User: Which surface does this antibody Fv cover on its target, a putative transcriptional regulator from Cyanobacteriota?

Target: MGSSSRITAGVKKTLSLKQPQVGYLIRELRQLAGLTQEQFALRLGVAYATINRWENARVQPSSLALQQIRAVIDELGESPSPQLREGSRNLLLSYLEIQD

Starting Fv: VH: EVQLVESGPALVKPTQTLTLTCSFSGFSLNTSRVWLSWIRQPPGKALEWLALIVYFDGEDYITYSSSLKTRLTISKDTSKSQVVLTMTNMDPVDTATYYCARMIKERGTPVIYIDLWGRGTLVTVSS VL: QPVLTQPPSASGTPGQRVTISCSGSSSNFEFYFVSWYQQVPGTAPKLLIYGNDKRPSGVPDRFSGSKSATSASLAISGLQSEDEADYYCAAIPSPATGIYVFGGGTKLTVL

Predicted starting complex, target first:
């Protein structure tokens, strides 16, 4: 009912996405959040160049980084803004493997 | 026997509400890998996407064309294998062939495409 | 809302190769996944290409798709009279919005 933070049993709990798709997801997520690459880097605790390399498919994010990225998606899913909630759910629909 | 069939009135008057039904068979909308859309095409003009509905984690999610959002409602009746589109305040410029379409979502990418179109139904809005 | 732009018309003679372009108004076009649909007048559209360059089963291999950072192209080699039709590109410009967009269409005439 009011459990908007819950991810279903049909959705993988961790991201297993590879480049270049993971770079596309990261850019879309950052743009949804209204952040520059510098602001997003600060939010994740990484260098600016790291965000740039991820978005441009130069480097595969680590499993820890993927967990941090997933946490941002989940946080937006709890936002009071309908735009952010809908956008984060659309990103999940677009990029995650969904098991039926 | 995968099928999509649009049904509804061929003629409506200005200001009336249009209700179109897409009856589907041979597949299920109980998965986030299969989406259902409505598209229209005024005579001699381009295709215009209207709305889609997709099932995800026990709920249906709906997206509408931004220009028509205030006039459109989409709903799904799983027991009847139907999706219904309602469009309010019809105007002669809304005269078009209306299509129901099945969309397929690829795993793990934002790739989505229409793999099956209904035959379409012409709706004329009289003056 | 982003726009996909196609030339309104194209033409060729039987046996030639023709291309139809599709470009976007957004700097994010590089990340679009483009589909192409063929519509013979009086009929419903049908899928030719999805995912920029993938051809579904049953579509002849003389149809091909390609994508650059700024445009997508549908190529038809060995042009035949039956290829005379309208051609539409389509994409979701931003997956976060979920909005599907068609190009304006290109009428292909076979001379």
């Amino acid at each position: 009912m009011g459990s908007s933070s819950r991810i279903t049993a049909g959705v993988k709990k961790t991201l297993s996405l590879k480049q270049p798709q993971v770079g596309y997801l990261i850019r879309e997520l950052r743009q949804l959040a209204g952040l520059t690459q510098e602001q997003f880097a600060l939010r994740l605790g990484v260098a600016y160049a790291t965000i740039n390399r991820w978005e441009n498919a130069r480097v595969q994010p680590s499993s820890l980084a993927l967990q941090q990225i997933r946490a941002v998606i989940d946080e937006l899913g709890e936002s009071p803004s309908p735009q952010l909630r809908e956008g984060s759910r659309n990103l999940l629909l677009s990029y995650l493997e969904i098991q039926d | 026997e995968v099928q999509l069939v649009e049904s509804g009135p061929a003629l409506v008057k200005p200001t009336q509400t249009l209700t179109l039904t897409c009856s589907f068979s041979g597949f299920s909308l109980n998965t986030s890998r299969v989406w259902l859309s409505w598209i229209r095409q005024p005579p001699g003009k381009a295709l215009e996407w209207l709305a889609l509905i997709v099932y995800f984690d026990g709920e249906d999610y709906i997206t509408y064309s931004s220009s028509l959002k205030t006039r459109l409602t989409i709903s799904k009746d799983t027991s009847k294998s139907q999706v219904v589109l309602t469009m309010t305040n019809m105007d002669p410029v809304d005269t078009a062939t209306y299509y129901c379409a099945r969309m397929i979502k690829e795993r793990g990418t934002p790739v989505i495409y229409i793999d099956l179109w209904g035959r379409g139904t012409l709706v004329t809005v009289s003056s | 809302q982003p726009v996909l732009t196609q030339p309104p018309s194209a033409s060729g003679t039987p046996g030639q190769r023709v291309t139809i372009s599709c470009s976007g108004s957004s700097s994010n076009f590089e990340f679009y996944f483009v589909s192409w649909y063929q519509q013979v007048p009086g009929t419903a559209p049908k899928l030719l290409i999805y995912g920029n360059d993938k051809r579904p089963s049953g579509v002849p291999d003389r149809f091909s798709g390609s994508k650059s950072a700024t445009s997508a192209s549908l190529a038809i080699s060995g042009l035949q009279s039956e290829d005379e039709a309208d051609y539409y590109c389509a994409a979701i410009p931003s997956p976060a919005t979920g909005i599907y967009v068609f190009g304006g269409g290109t009428k292909l005439t076979v001379l």

Expert: It covers a mostly helical surface, around Gln21 to Gln31 and Arg89 to Asp100. All structures and binding changes here come from computation, not laboratory measurement. H: and L: mark the binder's heavy and light chains, and unprefixed residues are the target's. Numbering is sequential along each chain.

User: The first candidate is L:P95M, where the proline rests on Glu28 and Tyr95. Would it lose grip?

Expert: No, its predicted grip tightens, and it becomes the parent sequence. Methionine lies against Ser94 and Tyr95, and its backbone hydrogen-bonds to Glu28. The backbone NH, which proline lacks, probably helps.

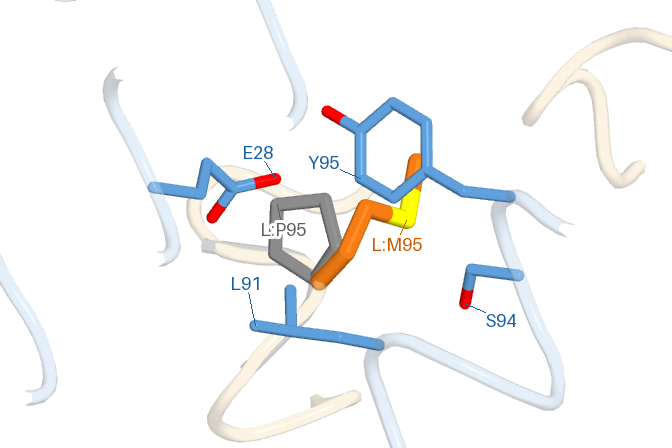
L:P95M, with the old side chain gray, the new one orange, and Glu28, Ser94 and Tyr95 blue. Here and below, any dashes link polar atoms that lie close in one sampled model; a bond that most other predictions lack is treated as absent in the text.

User: H:Phe56 touches Val11, Leu93 and Ile98, L:Glu30 grazes Tyr24, and L:Phe31 meets Tyr24 and Arg27. Do H:F56N, L:E30D and L:F31R together make a weaker binder?

Expert: Not weaker; stronger, in fact, by prediction, so all three carry forward. H:Asn56 keeps Leu93, and L:Asp30 forms a salt bridge with Arg27. L:Arg31 touches Tyr24 and pairs with Glu28, despite the positive Arg27 nearby. Charge matching may help, but no substitution is isolated.

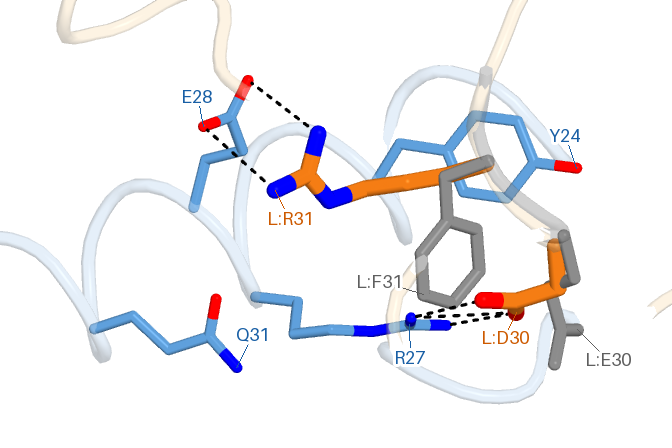
L:F31R and L:E30D beside Tyr24, Arg27 and Glu28.

User: L:Ser94 hydrogen-bonds to Glu28. Would L:S94K be a gain or a loss?

Expert: A large predicted loss. Lysine hardly reaches Glu28, and L:Arg31 loses its salt bridge there. A small hydroxyl apparently fits better than a long, positive side chain.

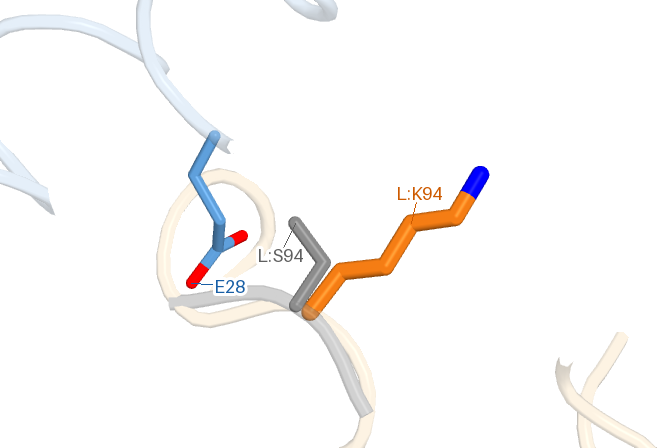
L:S94K beside Glu28.

User: H:Lys105 touches Ser94 and bonds to its backbone, L:Phe33 contacts Tyr24, and L:Met95 meets Glu28, Ser94 and Tyr95. Will combining H:K105G, L:F33I and L:M95S engage the target more strongly?

Expert: No, less strongly, as modelled. H:Gly105 and L:Ile33 make no lasting contact, while L:Ser95 bonds to Glu28 but leaves Ser94 and Tyr95. Lost packing is the likely cost, though the blame cannot be divided.

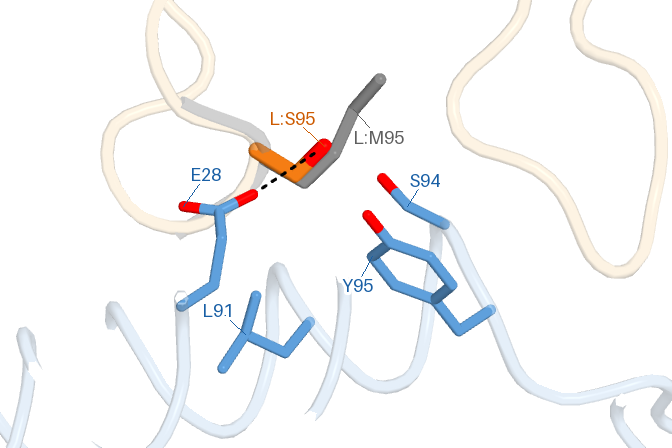
L:M95S beside Glu28, Ser94 and Tyr95.

User: Does L:S94Q, replacing the serine bonded to Glu28, make association less stable?

Expert: Yes, predicted stability falls. Glutamine only brushes Glu28, suggesting that polarity cannot replace serine's short reach.

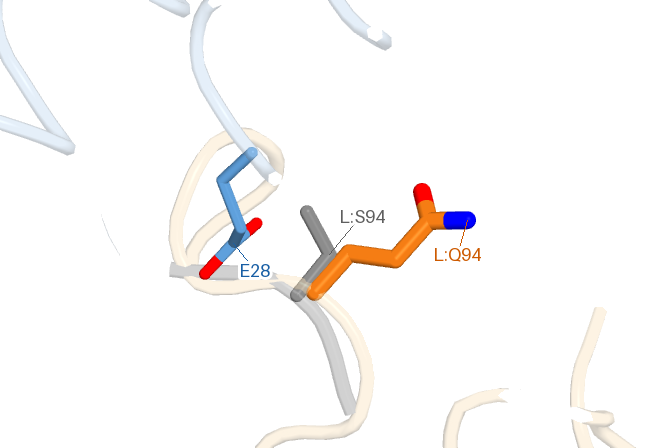
L:S94Q beside Glu28.

User: The H:Gly108 backbone hydrogen-bonds to Glu97. Would H:G108R loosen the grip?

Expert: No, the computed grip stays about the same, and the parent sequence stands. Arginine trades that bond for packing against Glu97, perhaps an even exchange.

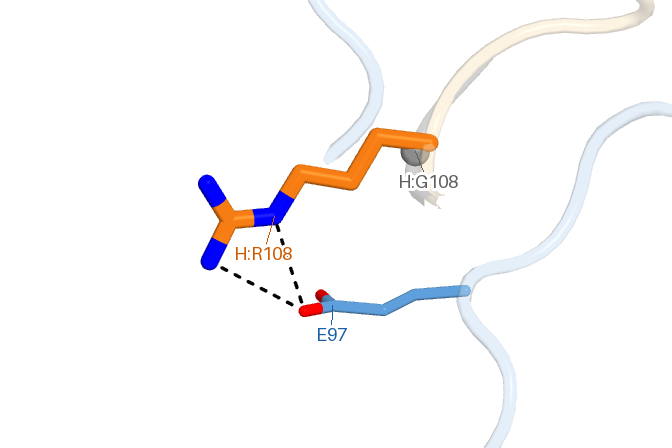
H:G108R beside Glu97.

User: L:Asp30 pairs with Arg27. Might L:D30Y make a weaker binder?

Expert: Not weaker, just about equivalent in the predictions, so aspartate stays. Tyrosine lies against Tyr24 and Arg27, which may compensate for the salt bridge.

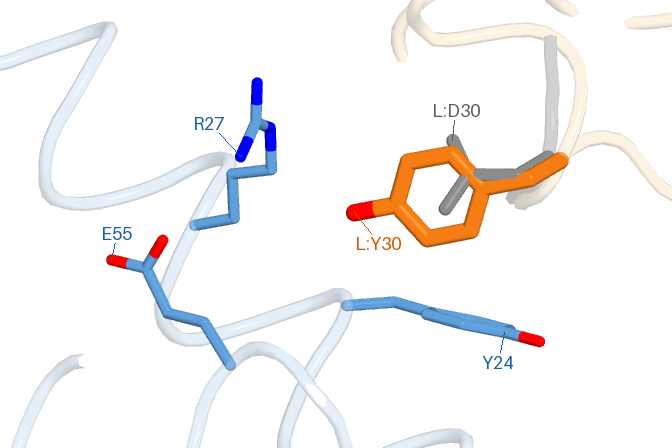
L:D30Y beside Tyr24 and Arg27.

User: H:Ser32 grazes Ile98 and Asp100, H:Asn56 touches Leu93, and H:Pro110 meets Gln21, Ser94 and Tyr95. Is a candidate with H:S32G, H:N56F and H:P110V a gain or a loss?

Expert: Neither one, as computed, and it is not kept. The pose shifts: H:Gly32 brushes Glu97, H:Phe56 retains Leu93, and H:Val110 touches Tyr95 while its backbone bonds to Gln21. H:Arg33 replaces H:Arg107 as Glu97's salt-bridge partner, so gains and losses may cancel.

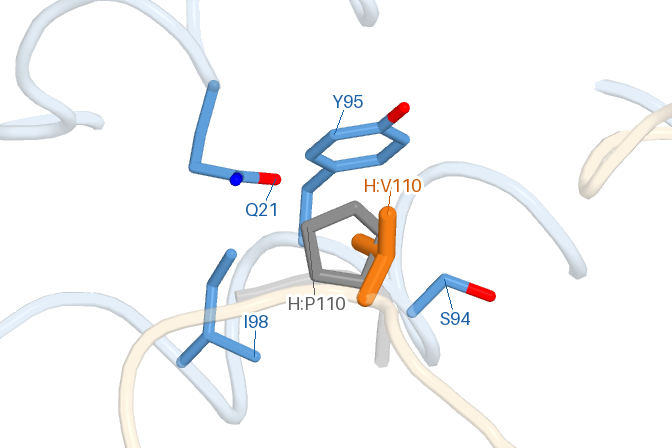
H:P110V beside Gln21, Ser94 and Tyr95.

User: L:Asn28 hydrogen-bonds to Arg27 and Gln31. Will L:N28Y engage more strongly?

Expert: No, less strongly, by prediction. Tyrosine touches both but bonds only to Gln31, and the L:Asp30 and L:Arg31 salt bridges disappear. The ring probably disturbs this polar network.

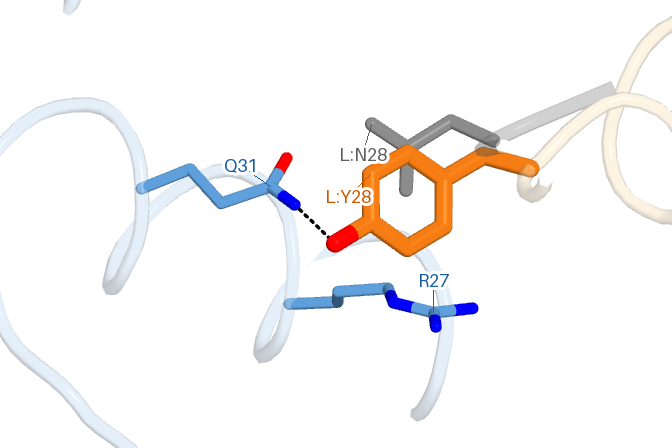
L:N28Y beside Arg27 and Gln31.

User: L:Met95 bonds to Glu28 and covers Ser94 and Tyr95. Does reverting it with L:M95P destabilize the association?

Expert: Yes, the modelled association becomes far less stable. Proline touches Glu28 and Tyr95 without the backbone bond, and L:Asn28 loses its hydrogen bonds too. This position may steady the surrounding light-chain contacts.

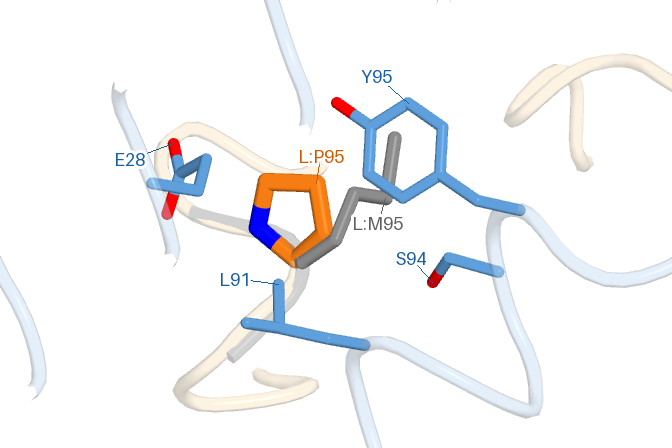
L:M95P beside Glu28, Ser94 and Tyr95.

User: H:Thr109 only skims Gln21 and Ser94. Would the H:T109S candidate lose grip?

Expert: No, its expected grip is about the same, so threonine stays. Serine skims the same residues, suggesting that the methyl group contributes little.

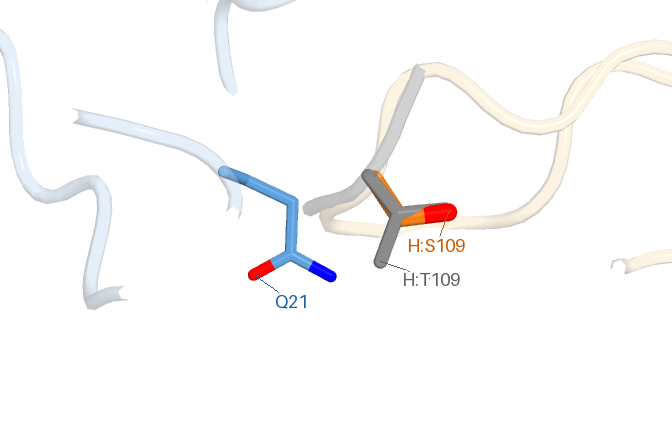
H:T109S beside Gln21.

User: H:Arg33 forms a salt bridge with Asp100. I wonder whether H:R33N weakens binding.

Expert: Predicted binding is roughly equivalent, and arginine stays. Asparagine merely brushes Ile98, so that bridge seems dispensable.

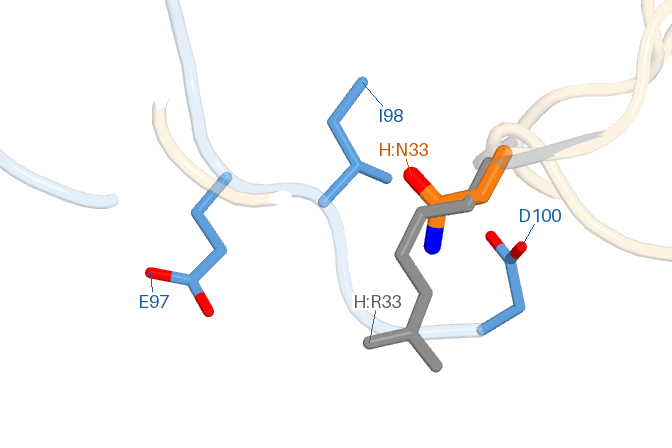
H:R33N beside Glu97, Ile98 and Asp100.

User: H:Ser32 grazes Ile98 and Asp100, H:Tyr61 rests on Arg89 and Leu93, and H:Arg107 pairs with Glu97. Would H:S32W, H:Y61G and H:R107F together be a gain or a loss?

Expert: A large predicted loss. No reliable bound arrangement emerges, so there are no new contacts to explain it or single out a substitution.

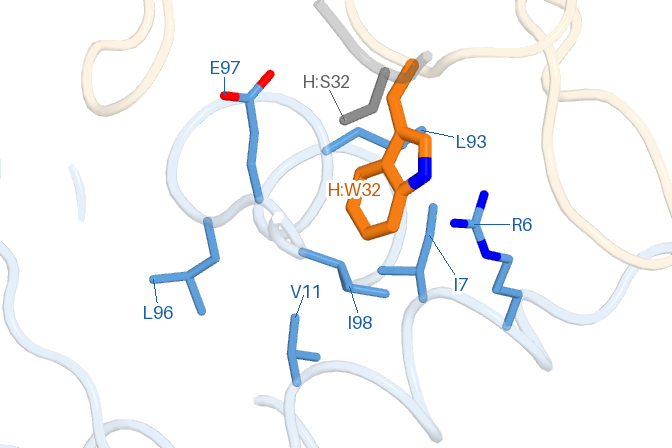
H:S32W beside Leu93, Glu97 and Ile98.

User: H:Glu106 has no consistent target contact. Will H:E106N strengthen engagement?

Expert: No, modelled engagement is about as strong, and glutamate stays. Asparagine also finds no steady partner, which probably explains the indifference.

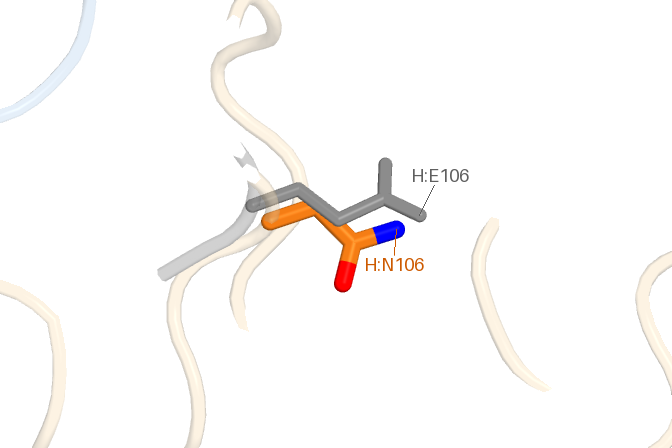
H:E106N, with no target residue close enough to draw.

User: L:Arg31 touches Tyr24 and pairs with Glu28, but sits near Arg27. Does L:R31W make association less stable?

Expert: Yes, computed stability drops. Tryptophan spreads over all three residues, but its packing apparently cannot replace the salt bridge to Glu28.

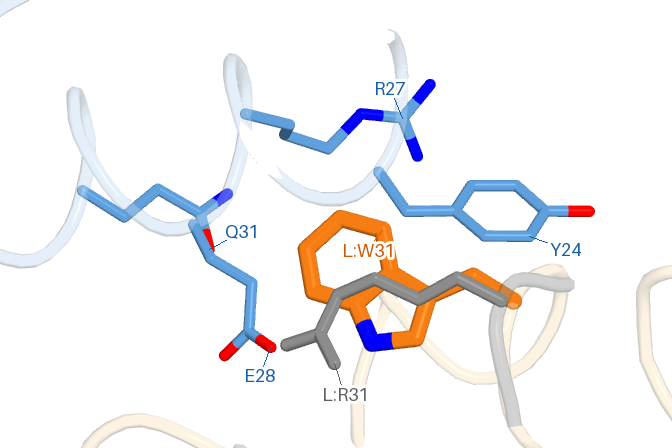
L:R31W beside Tyr24, Arg27 and Glu28.

User: L:Ala96 nestles against Gly87 and Leu91, its backbone bonded to Asn90. Would L:A96V lose grip?

Expert: Yes, its predicted grip loosens greatly. Valine keeps Leu91 and the Asn90 bond but meets Leu32 instead of Gly87, and L:Asn28 releases Gln31. The spot seems too tight for a branched side chain.

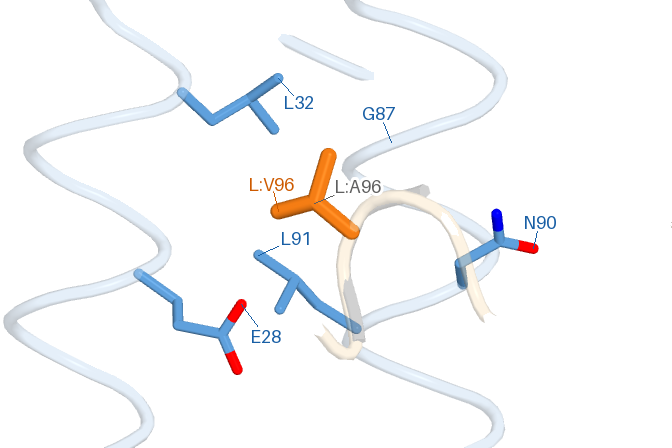
L:A96V beside Leu32, Gly87, Asn90 and Leu91.

User: L:Gly98 scarcely reaches Asn90. Might L:G98L make a weaker binder?

Expert: Not weaker; it is predicted to be stronger, and it becomes the parent sequence. Leucine settles against Asn90, and H:Trp35 gains contact with Leu93. The added side chain probably fills unused space.

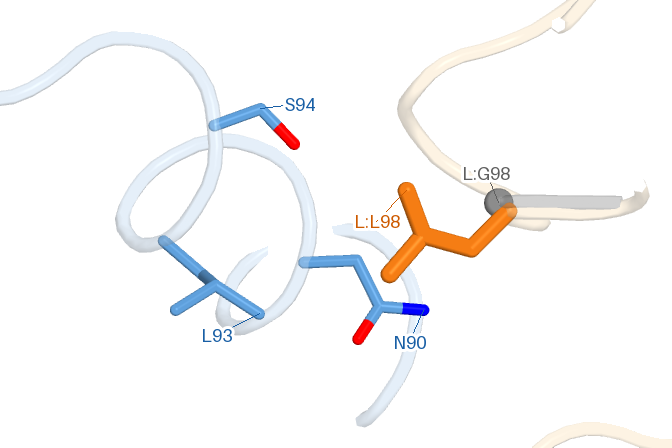
L:G98L beside Asn90, Leu93 and Ser94.

User: H:Arg33 now touches Ile98, H:Arg107 pairs with Glu97, and L:Ala96 meets Gly87, Asn90 and Leu91. Is combining H:R33E, H:R107Y and L:A96M a gain or a loss?

Expert: A large computed loss. H:Glu33 loses steady contact, H:Tyr107 swaps the Glu97 salt bridge for a hydrogen bond, and L:Met96 exchanges Gly87 for Leu32, as valine does. Crowding there is plausible, but any of the three may contribute.

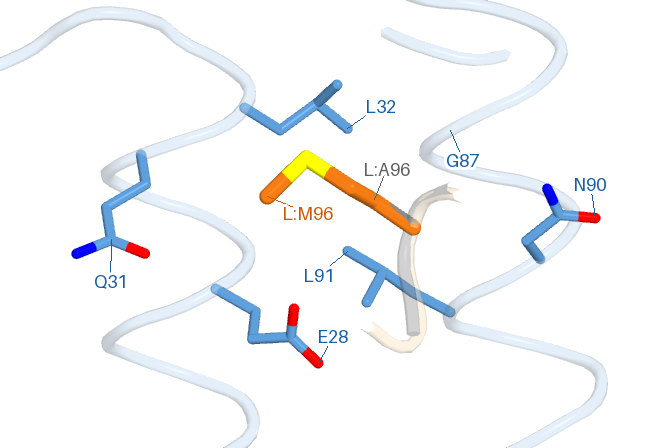
L:A96M beside Leu32, Gly87, Asn90 and Leu91.

User: Which candidate is best overall?

Expert: The one carrying H:F56N, L:E30D, L:F31R, L:P95M and L:G98L. It has a confidently modelled interface and is predicted to bind far better than the start.

Final Fv: VH: EVQLVESGPALVKPTQTLTLTCSFSGFSLNTSRVWLSWIRQPPGKALEWLALIVYNDGEDYITYSSSLKTRLTISKDTSKSQVVLTMTNMDPVDTATYYCARMIKERGTPVIYIDLWGRGTLVTVSS VL: QPVLTQPPSASGTPGQRVTISCSGSSSNFDRYFVSWYQQVPGTAPKLLIYGNDKRPSGVPDRFSGSKSATSASLAISGLQSEDEADYYCAAIPSMATLIYVFGGGTKLTVL

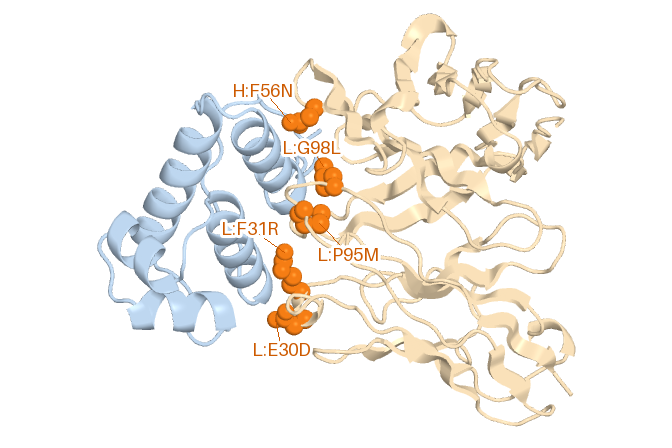
The final complex, with the target pale blue, the binder pale orange and the substituted side chains as orange spheres.

User: What does this target want from a binder?

Expert: The predictions favor a polar network around Arg27, Glu28 and Gln31: compact L:Asn28, positive L:Arg31, the small hydroxyl of L:Ser94 and a backbone NH at L:Met95. Along the helix from Gly87 to Tyr95, they favor nonpolar side chains sized to fit, small at L:Ala96 and larger at L:Met95 and L:Leu98.

They also lean toward keeping aromatic H:Tyr61 and L:Phe33 and positive H:Lys105 and H:Arg107, though only combined substitutions support this. L:Asp30, H:Arg33, H:Glu106, H:Gly108 and H:Thr109 tolerate the single replacements tried. The predictions argue against proline in place of L:Met95, tryptophan in place of L:Arg31, and extra bulk at L:Asn28, L:Ser94 or L:Ala96.